The binder covered a patch of strands and loops on a secreted protein from Actinomycetes, a surface where aromatic rings and prolines lay among acidic side chains and accessible backbone groups. All structures and changes in binding described here were predicted, not measured.

Target sequence: MTTKSLLTAVTITAAALISSGTATAQQPAPTCDRGEFCAWSGPNYTGKSQRLDLESANPNECIPFQDDLVARSFVNNLTRDASVYQSPTCSTEAEFTTYPGRGTYVPDAPFVVRAIQVWGS

Starting binder, 70 residues: NKATEKERKRAERQLKHHAMWAGFVEALIAQLEQQDPDDPEMREMLALQKINLAWARRKMAEIRALLANN

The two are predicted to dock like this:
């Protein structure tokens, strides 16, 4: 009875690279480019996401997330302040608050967010 | 006065929101201070988060002053 030696050349070299980039390992910086507001349906930048290119948005404009996304985390990487709203119509009768621009990281929203408004000159 | 009580409750919620965010900023600052100090992008991020923390604390102080006048 012949028993075959199976020679499988498995070159797995990159594993050390992944672990080395991650003192916290848990979250690479979320992808949110300059000029964007980015939102995620789960906390800690998880789940479904939207990246909104809003640097030139009209300050009077209420901007609901697309497809009725309900955000639990977000990043304001606009140069402008942004208000976040529980109301999809930016009603101030529901919860809302304002975060400064230029790298505001909110890993756990204080309320579910359905819309934003971008401020500034 | 119902209007005054409604305004007070909103201010208290805003204070809570800013305090929660200030806590996240403090945690992010602590993480960044454990990173490679020679990385210029990490240093810029750290500087920005310290500005954000000051902003949050200023907003909380404004709201606390508003509540103290009632």
């Amino acid at each position: 009875m012949t028993t075959k030696s199976l020679l499988t050349a498995v070159t797995i070299t990159a594993a050390a690279l992944i672990s080395s980039g991650t003192a916290t390992a848990q979250q690479p910086a979320p992808t949110c480019d300059r000029g964007e507001f980015c939102a995620w349906s789960g906390p800690n930048y998880t789940g479904k996401s939207q990246r909104l290119d809003l640097e030139s948005a009209n300050p009077n404009e209420c901007i609901p997330f697309q497809d009725d996304l309900v955000a639990r985390s977000f990043v304001n990487n606009l140069t402008r302040d942004a208000s976040v709203y529980q109301s999809p119509t930016c009603s101030t009768e529901a919860e809302f608050t304002t975060y400064p621009g230029r790298g505001t990281y909110v890993p756990d929203a204080p309320f579910v967010v359905r819309a934003i408004q971008v401020w500034g000159s | 006065n119902k209007a005054t009580e409604k305004e007070r409750k909103r201010a208290e919620r805003q204070l809570k929101h800013h305090a929660m965010w200030a806590g996240f900023v403090e945690a992010l600052i602590a993480q960044l201070e454990q990173q490679d100090p020679d990385d210029p992008e990490m240093r810029e991020m750290l500087a920005l988060q310290k500005i954000n923390l000051a902003w949050a604390r200023r907003k909380m102080a404004e709201i606390r002053a508003l509540l103290a006048n009632n």

The minibinder's first helix ran from target Glu93 and Glu95, across the strand bearing Thr97 and Tyr99, to the loop around Pro107. Its second helix met target Pro100, Gly103 and Tyr105. Each variant was compared with the parent sequence, meaning the best design up to that point.

## Variant 1: position 10

The Arg10→Tyr form was predicted to perform on a par with the parent sequence and was not kept. In the first helix, tyrosine rested on target Phe96 as arginine had, but gave up the hydrogen bond to the Thr92 backbone. That bond apparently mattered little.

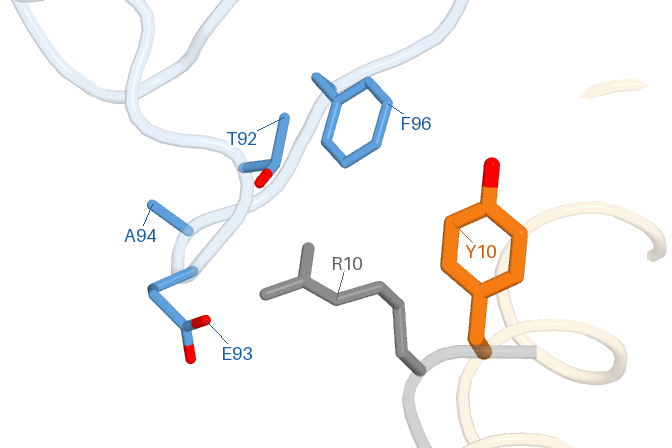
Arg10→Tyr, with the old side chain in gray, the new one in orange, and target Thr92, Glu93, Ala94 and Phe96 in blue. The close-ups each come from a single predicted structure, whose polar contacts are dashed; the discussion ignores those that don't recur across predictions.

## Variant 2: position 18

With His18→Lys, the binder was expected to bind equally well, so histidine stayed. This first-helix residue had only grazed target Thr97 and Thr98, whereas lysine hydrogen-bonded to Thr97 and the Thr98 backbone. The cost of ordering and desolvating a flexible, charged side chain may have offset those bonds.

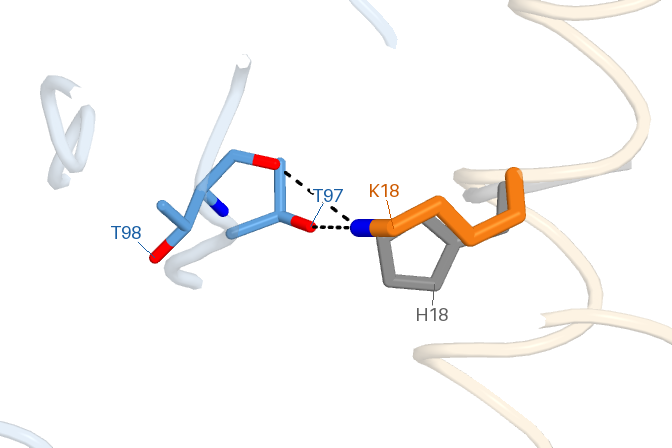
His18→Lys beside target Thr97 and Thr98.

## Variant 3: position 55

The Trp55→Lys variant looked like a far worse binder in the model and was dropped. Tryptophan had lain against target Pro100 from the second helix, and with lysine the binder could not be placed reliably. An aromatic face suits a proline ring, and lysine probably could not supply that support.

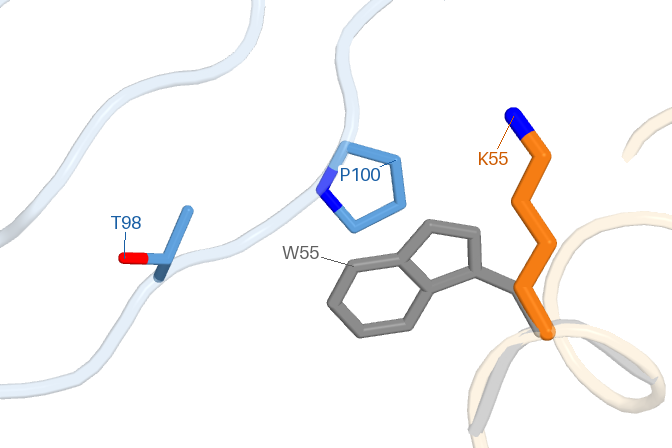
Trp55→Lys laid onto the parent's pose, near target Thr98 and Pro100.

## Variant 4: position 17

According to the structural model, His17→Ile increased binding, and this variant became the parent sequence. Isoleucine lost histidine's hydrogen bond to target Glu95 but kept the first helix packed against Thr97, Pro110 and Phe111, a largely nonpolar site that plausibly preferred a hydrocarbon side chain.

The pose shifted, bringing binder Phe24 onto target Val106. The gain came even though binder Arg10 and Trp21 lost their bonds to the target backbone and Trp55 left target Pro100.

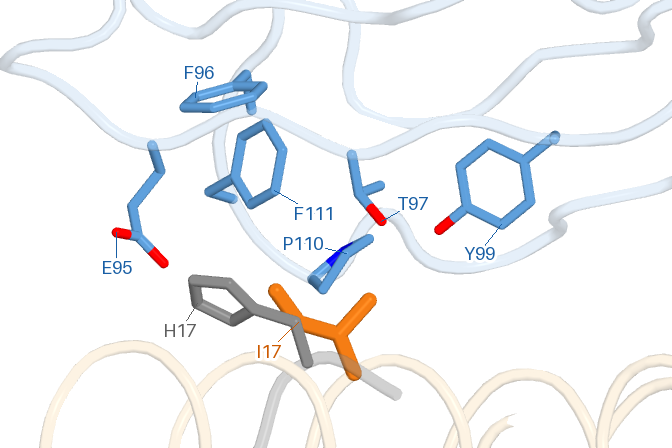
His17→Ile among target Glu95, Thr97, Pro110 and Phe111.

## Variant 5: positions 6, 48 and 49

Taking on Lys6→Arg, Leu48→Asp and Gln49→Met was predicted to impair engagement, and none was kept. Binder Arg6 lost lysine's faint touch on target Glu93, while Asp48 settled against target Arg102. Met49 merely brushed target Tyr105 and lacked glutamine's bond to the Gly103 backbone. That loss may have hurt, but the pose also moved and first-helix packing thinned, so no single swap could be blamed.

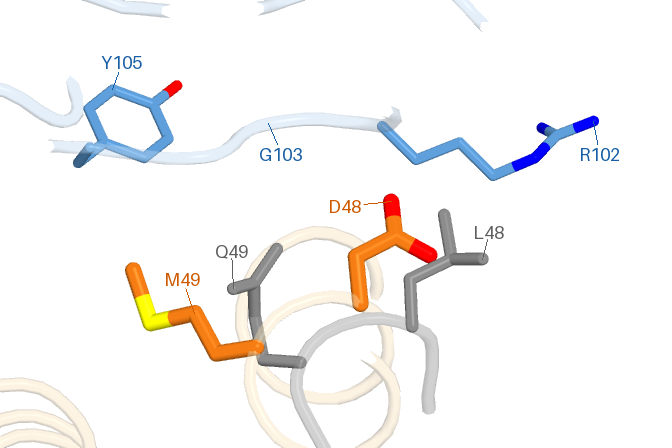
Gln49→Met and Leu48→Asp near target Arg102, Gly103 and Tyr105.

## Variant 6: position 41

The Glu41→Asp form performed about like the parent sequence in the prediction and was set aside. Glutamate, on the second helix, had no lasting target contact. In a shifted pose, aspartate hydrogen-bonded to target Ser5, outside the main patch, and binder Trp55 regained target Pro100, without evident benefit.

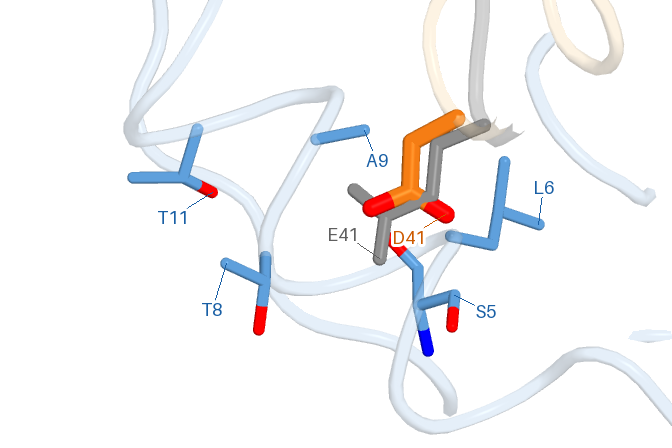
Glu41→Asp near target Ser5, Leu6 and Thr8.

## Variant 7: position 24

Once Phe24→Leu was made, the binder was expected to bind worse, so phenylalanine stayed. Its ring had spanned target Val106, Pro107 and Asp108 from the first helix, while leucine reached only Pro107. Leucine probably covered too little of this loop and offered no polar bond in exchange.

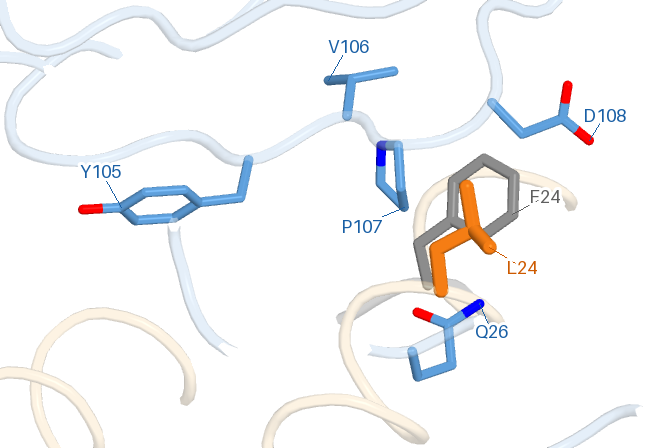
Phe24→Leu beside target Val106, Pro107 and Asp108.

## Variant 8: position 18

The His18→Tyr variant was modelled as a better binder and became the parent sequence. Where histidine had skimmed target Thr97, tyrosine packed against it and hydrogen-bonded to the Thr98 backbone. Lysine had made that backbone bond without benefit, so the ring's packing was the likelier advantage. The pose also shifted, returning binder Trp55 to target Pro100 and taking Phe24 off target Val106.

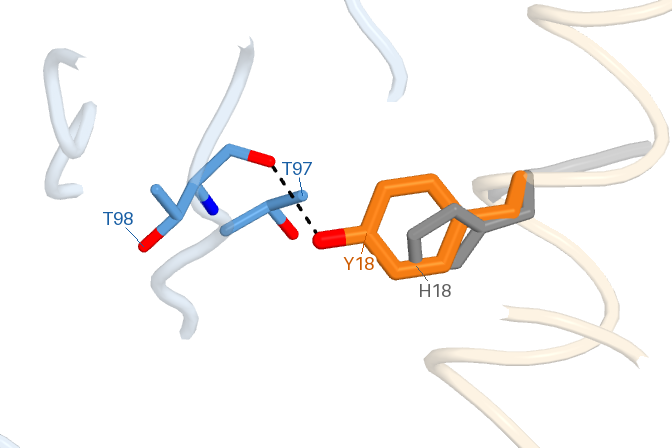
His18→Tyr beside target Thr97 and Thr98.

## Variant 9: positions 24, 45 and 48

In the model, Phe24→Thr, Met45→Tyr and Leu48→Asp together decreased binding, and they were discarded. The short threonine lost hold of target Pro107 and Asp108. On the second helix, Tyr45 kept methionine's contact with target Tyr105, while Asp48 only grazed target Arg102, where leucine had by then been packing. Releasing the loop may have contributed, though binder Ile17, Met20 and Leu28 also lost contacts as the pose moved.

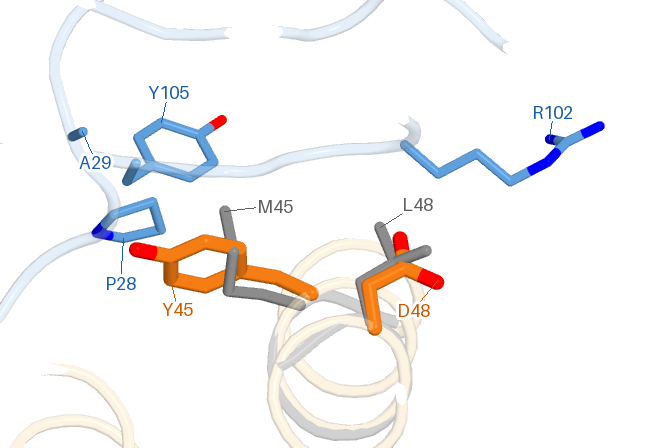
Met45→Tyr and Leu48→Asp near target Arg102 and Tyr105, with the old binder laid onto the new pose.

## Variant 10: positions 10, 21 and 45

With Arg10→Ile, Trp21→Asp and Met45→Val, predicted engagement was severely impaired, and the parent sequence stood. Binder Arg10 had held target Phe96, Met45 had met target Tyr105, and Trp21 had nestled against target Tyr99, Pro100 and Thr104. No trustworthy pose emerged for the variant. A small acid replacing the central tryptophan was the main suspect, although that swap was not isolated.

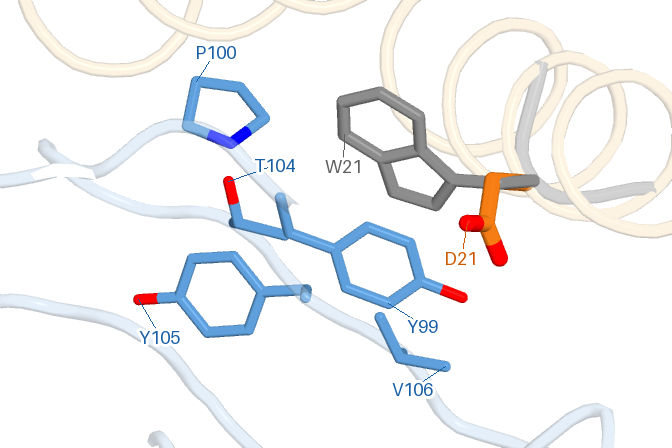
Trp21→Asp laid onto the parent's pose, among target Tyr99, Pro100 and Thr104.

## Variant 11: positions 3, 20 and 24

The form carrying Ala3→Leu, Met20→Lys and Phe24→Gln was predicted to outperform the parent sequence, and all were carried forward. Binder position 3, in a loop, had no stable target contact either way. Met20 had leaned on target Pro110, whereas lysine lay along Asp108, formed a salt bridge with it and hydrogen-bonded to the backbone of Asp108 and Ala109. Gln24 kept the packing on target Pro107 and added a bond to the Asp108 backbone.

Elsewhere, binder Trp21 regained its bond to the target Tyr105 backbone, and Leu32 met target Pro28. The acidic loop seemed to suit long polar partners, but the credit belonged to the set as a whole.

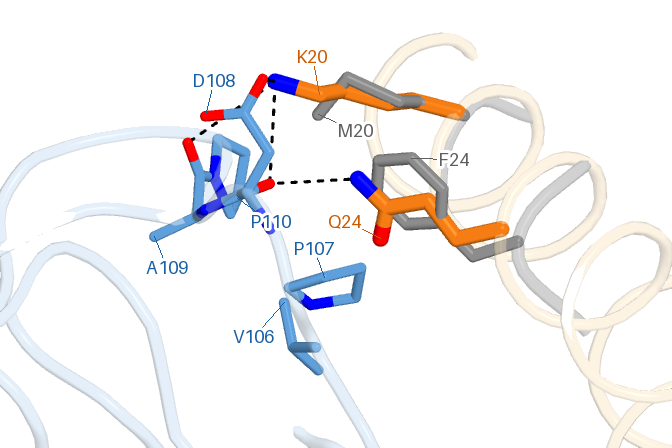
Met20→Lys and Phe24→Gln along target Pro107, Asp108, Ala109 and Pro110.

## Variant 12: position 35

After Gln35→Arg, the binder was expected to bind equally well, and glutamine was retained. From the loop between the helices it had rested on target Pro28, while arginine only brushed Gln27 and Pro28. This peripheral contact appeared to contribute little.

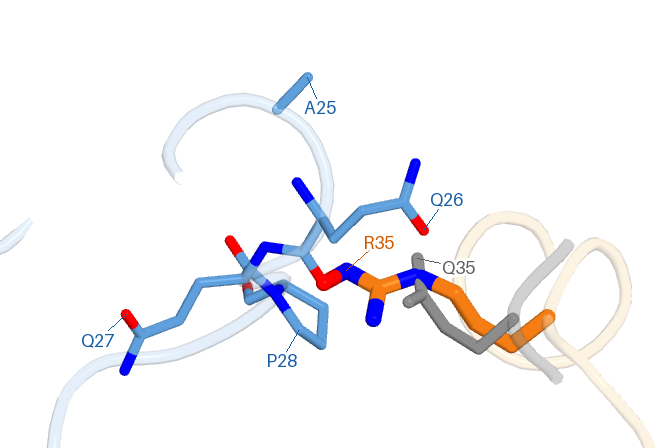
Gln35→Arg near target Gln27 and Pro28.

## Variant 13: position 21

The Trp21→Val variant looked like a much poorer binder in the prediction and was rejected. Valine still touched target Tyr99 but lost Pro100, Thr104 and the bond to the Tyr105 backbone. New hydrogen bonds from binder Arg10 and Asn52 did not compensate. The site appeared to need the indole's breadth, and perhaps its hydrogen-bond donor too.

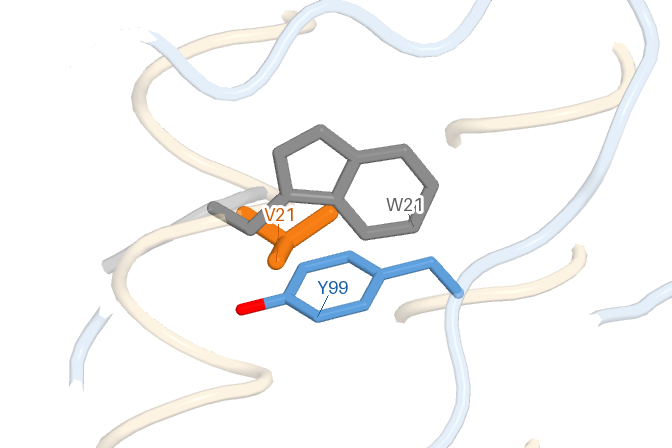
Trp21→Val beside target Tyr99, with the old binder laid onto the new pose.

## Variant 14: position 42

According to the model, Met42→Glu sharply decreased binding, so methionine stayed. It had packed from the second helix onto target Pro28, and with glutamate the binder's placement became uncertain. A carboxylate would be a poor partner for proline's nonpolar ring, though the lost contact alone hardly explained so large a drop.

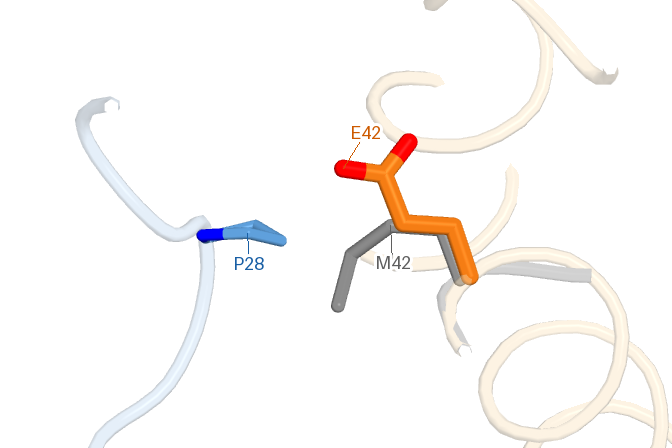
Met42→Glu laid onto the parent's pose, beside target Pro28.

## Variant 15: positions 13, 21 and 52

Adopting Arg13→Phe, Trp21→Ile and Asn52→Gln was predicted to impair engagement greatly, and the set was dropped. Binder Arg13 had formed a salt bridge with target Glu95, and Asn52 had bonded to the target Gly103 backbone. The variant gave no dependable pose to compare. Given the valine result, removing Trp21 from its site by target Tyr99 could have been enough, but the other swaps may have contributed.

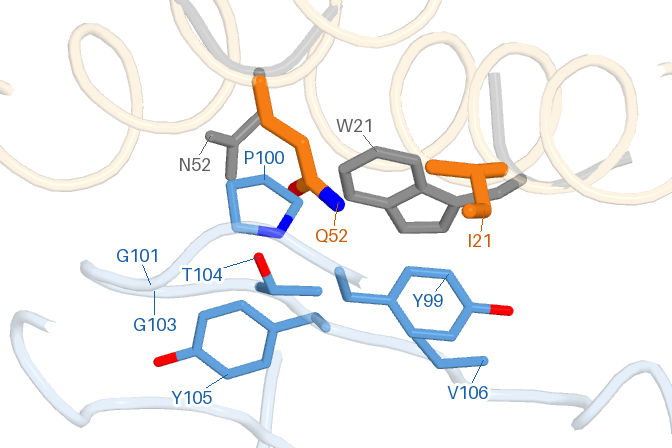
Asn52→Gln and Trp21→Ile laid onto the parent's pose, near target Tyr99, Pro100, Gly103 and Thr104.

## Variant 16: position 14

The Gln14→Glu form matched the parent sequence in computed binding and was not adopted. Glutamate kept this first-helix position's hydrogen bond to target Thr97 but lost the one to the Phe96 backbone, consistent with its lack of an amide donor. That bond seemed dispensable.

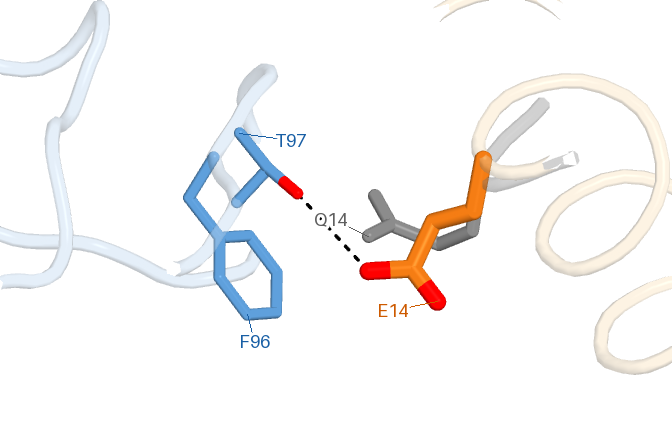
Gln14→Glu beside target Phe96 and Thr97.

## Variant 17: position 52

With Asn52→Phe, the binder was expected to bind worse, so asparagine remained on the second helix. The ring packed against target Pro100, Arg102 and Gly103 but could not replace the hydrogen bond to the Gly103 backbone. A small polar partner probably suited this turn better than added bulk.

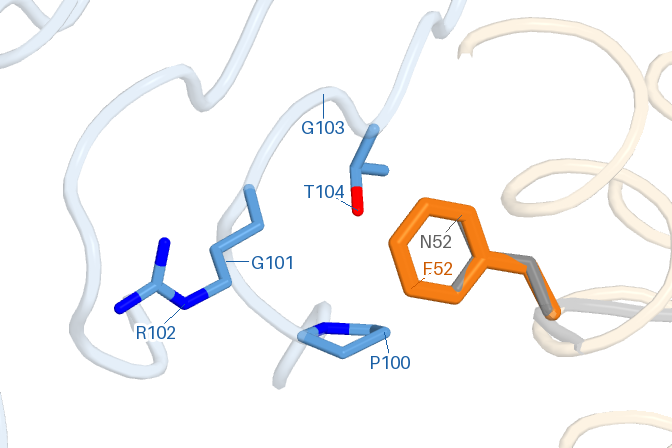
Asn52→Phe near target Pro100, Arg102 and Gly103, with the old binder laid onto the new pose.

## Variant 18: positions 13, 17 and 32

Together, Arg13→Lys, Ile17→Thr and Leu32→Phe decreased modelled binding and were discarded. Lys13 preserved the salt bridge to target Glu95. Thr17 kept target Thr97 and Pro110 but lost Phe111, Phe32 lost leucine's contact with target Pro28, and binder Lys20 gave up its bond to the target Asp108 backbone. Reduced nonpolar packing was a plausible cause, though the swaps could not be separated.

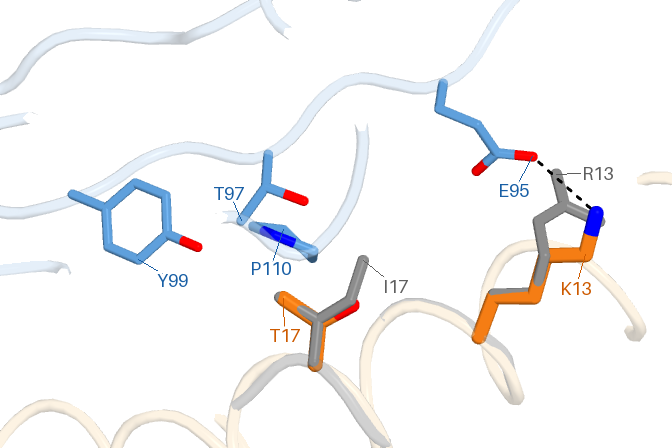
Ile17→Thr and Arg13→Lys near target Glu95, Thr97 and Pro110, with the old binder laid onto the new pose.

## Variant 19: position 10

In the model, Arg10→Met left binding essentially unaffected, and arginine stayed. Methionine kept the packing on target Phe96 without arginine's bond to its backbone. Binder Tyr18 also lost a bond to target Thr97, and Met45 left target Tyr105. As with tyrosine earlier, covering Phe96 seemed sufficient here.

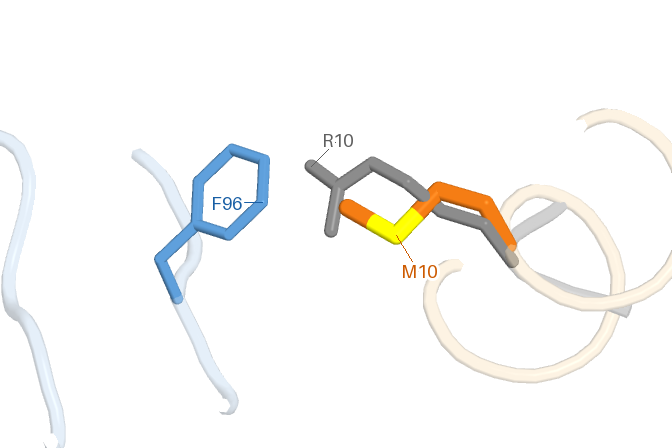
Arg10→Met beside target Phe96.

## The resulting design and its interface

The best design was variant 11, which carried Ala3→Leu, His17→Ile, His18→Tyr, Met20→Lys and Phe24→Gln. It was predicted to bind far better than the start, with a confidently modelled interface.

Final binder: NKLTEKERKRAERQLKIYAKWAGQVEALIAQLEQQDPDDPEMREMLALQKINLAWARRKMAEIRALLANN

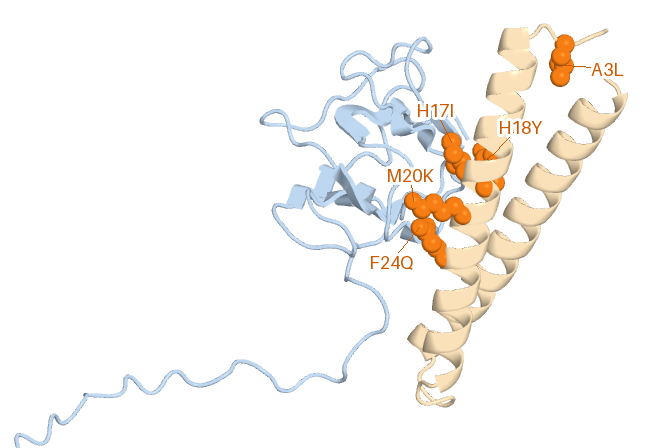
The whole final complex, with the target in pale blue, the binder in pale orange and side chains that differ from the start as orange spheres.

On the binder's first helix, the predictions favored tryptophan at 21 against target Tyr99, Pro100 and Thr104, a nonpolar isoleucine at 17 against target Pro110 and Phe111, and tyrosine at 18 along target Thr97 and Thr98. Lysine at 20 and glutamine at 24, tested only together, appeared to suit the target's Asp108 loop. On the second helix, they favored methionine at 42 by target Pro28, asparagine at 52 by the target Gly103 backbone, and tryptophan at 55 over target Pro100.

Binder positions 10, 14, 35 and 41 tolerated the swaps tried. The predictions argued against shrinking Trp21, placing an acid at 42 or lysine at 55, putting a bulky ring at 52, or giving position 24 a side chain that neither covered the target loop nor hydrogen-bonded to it.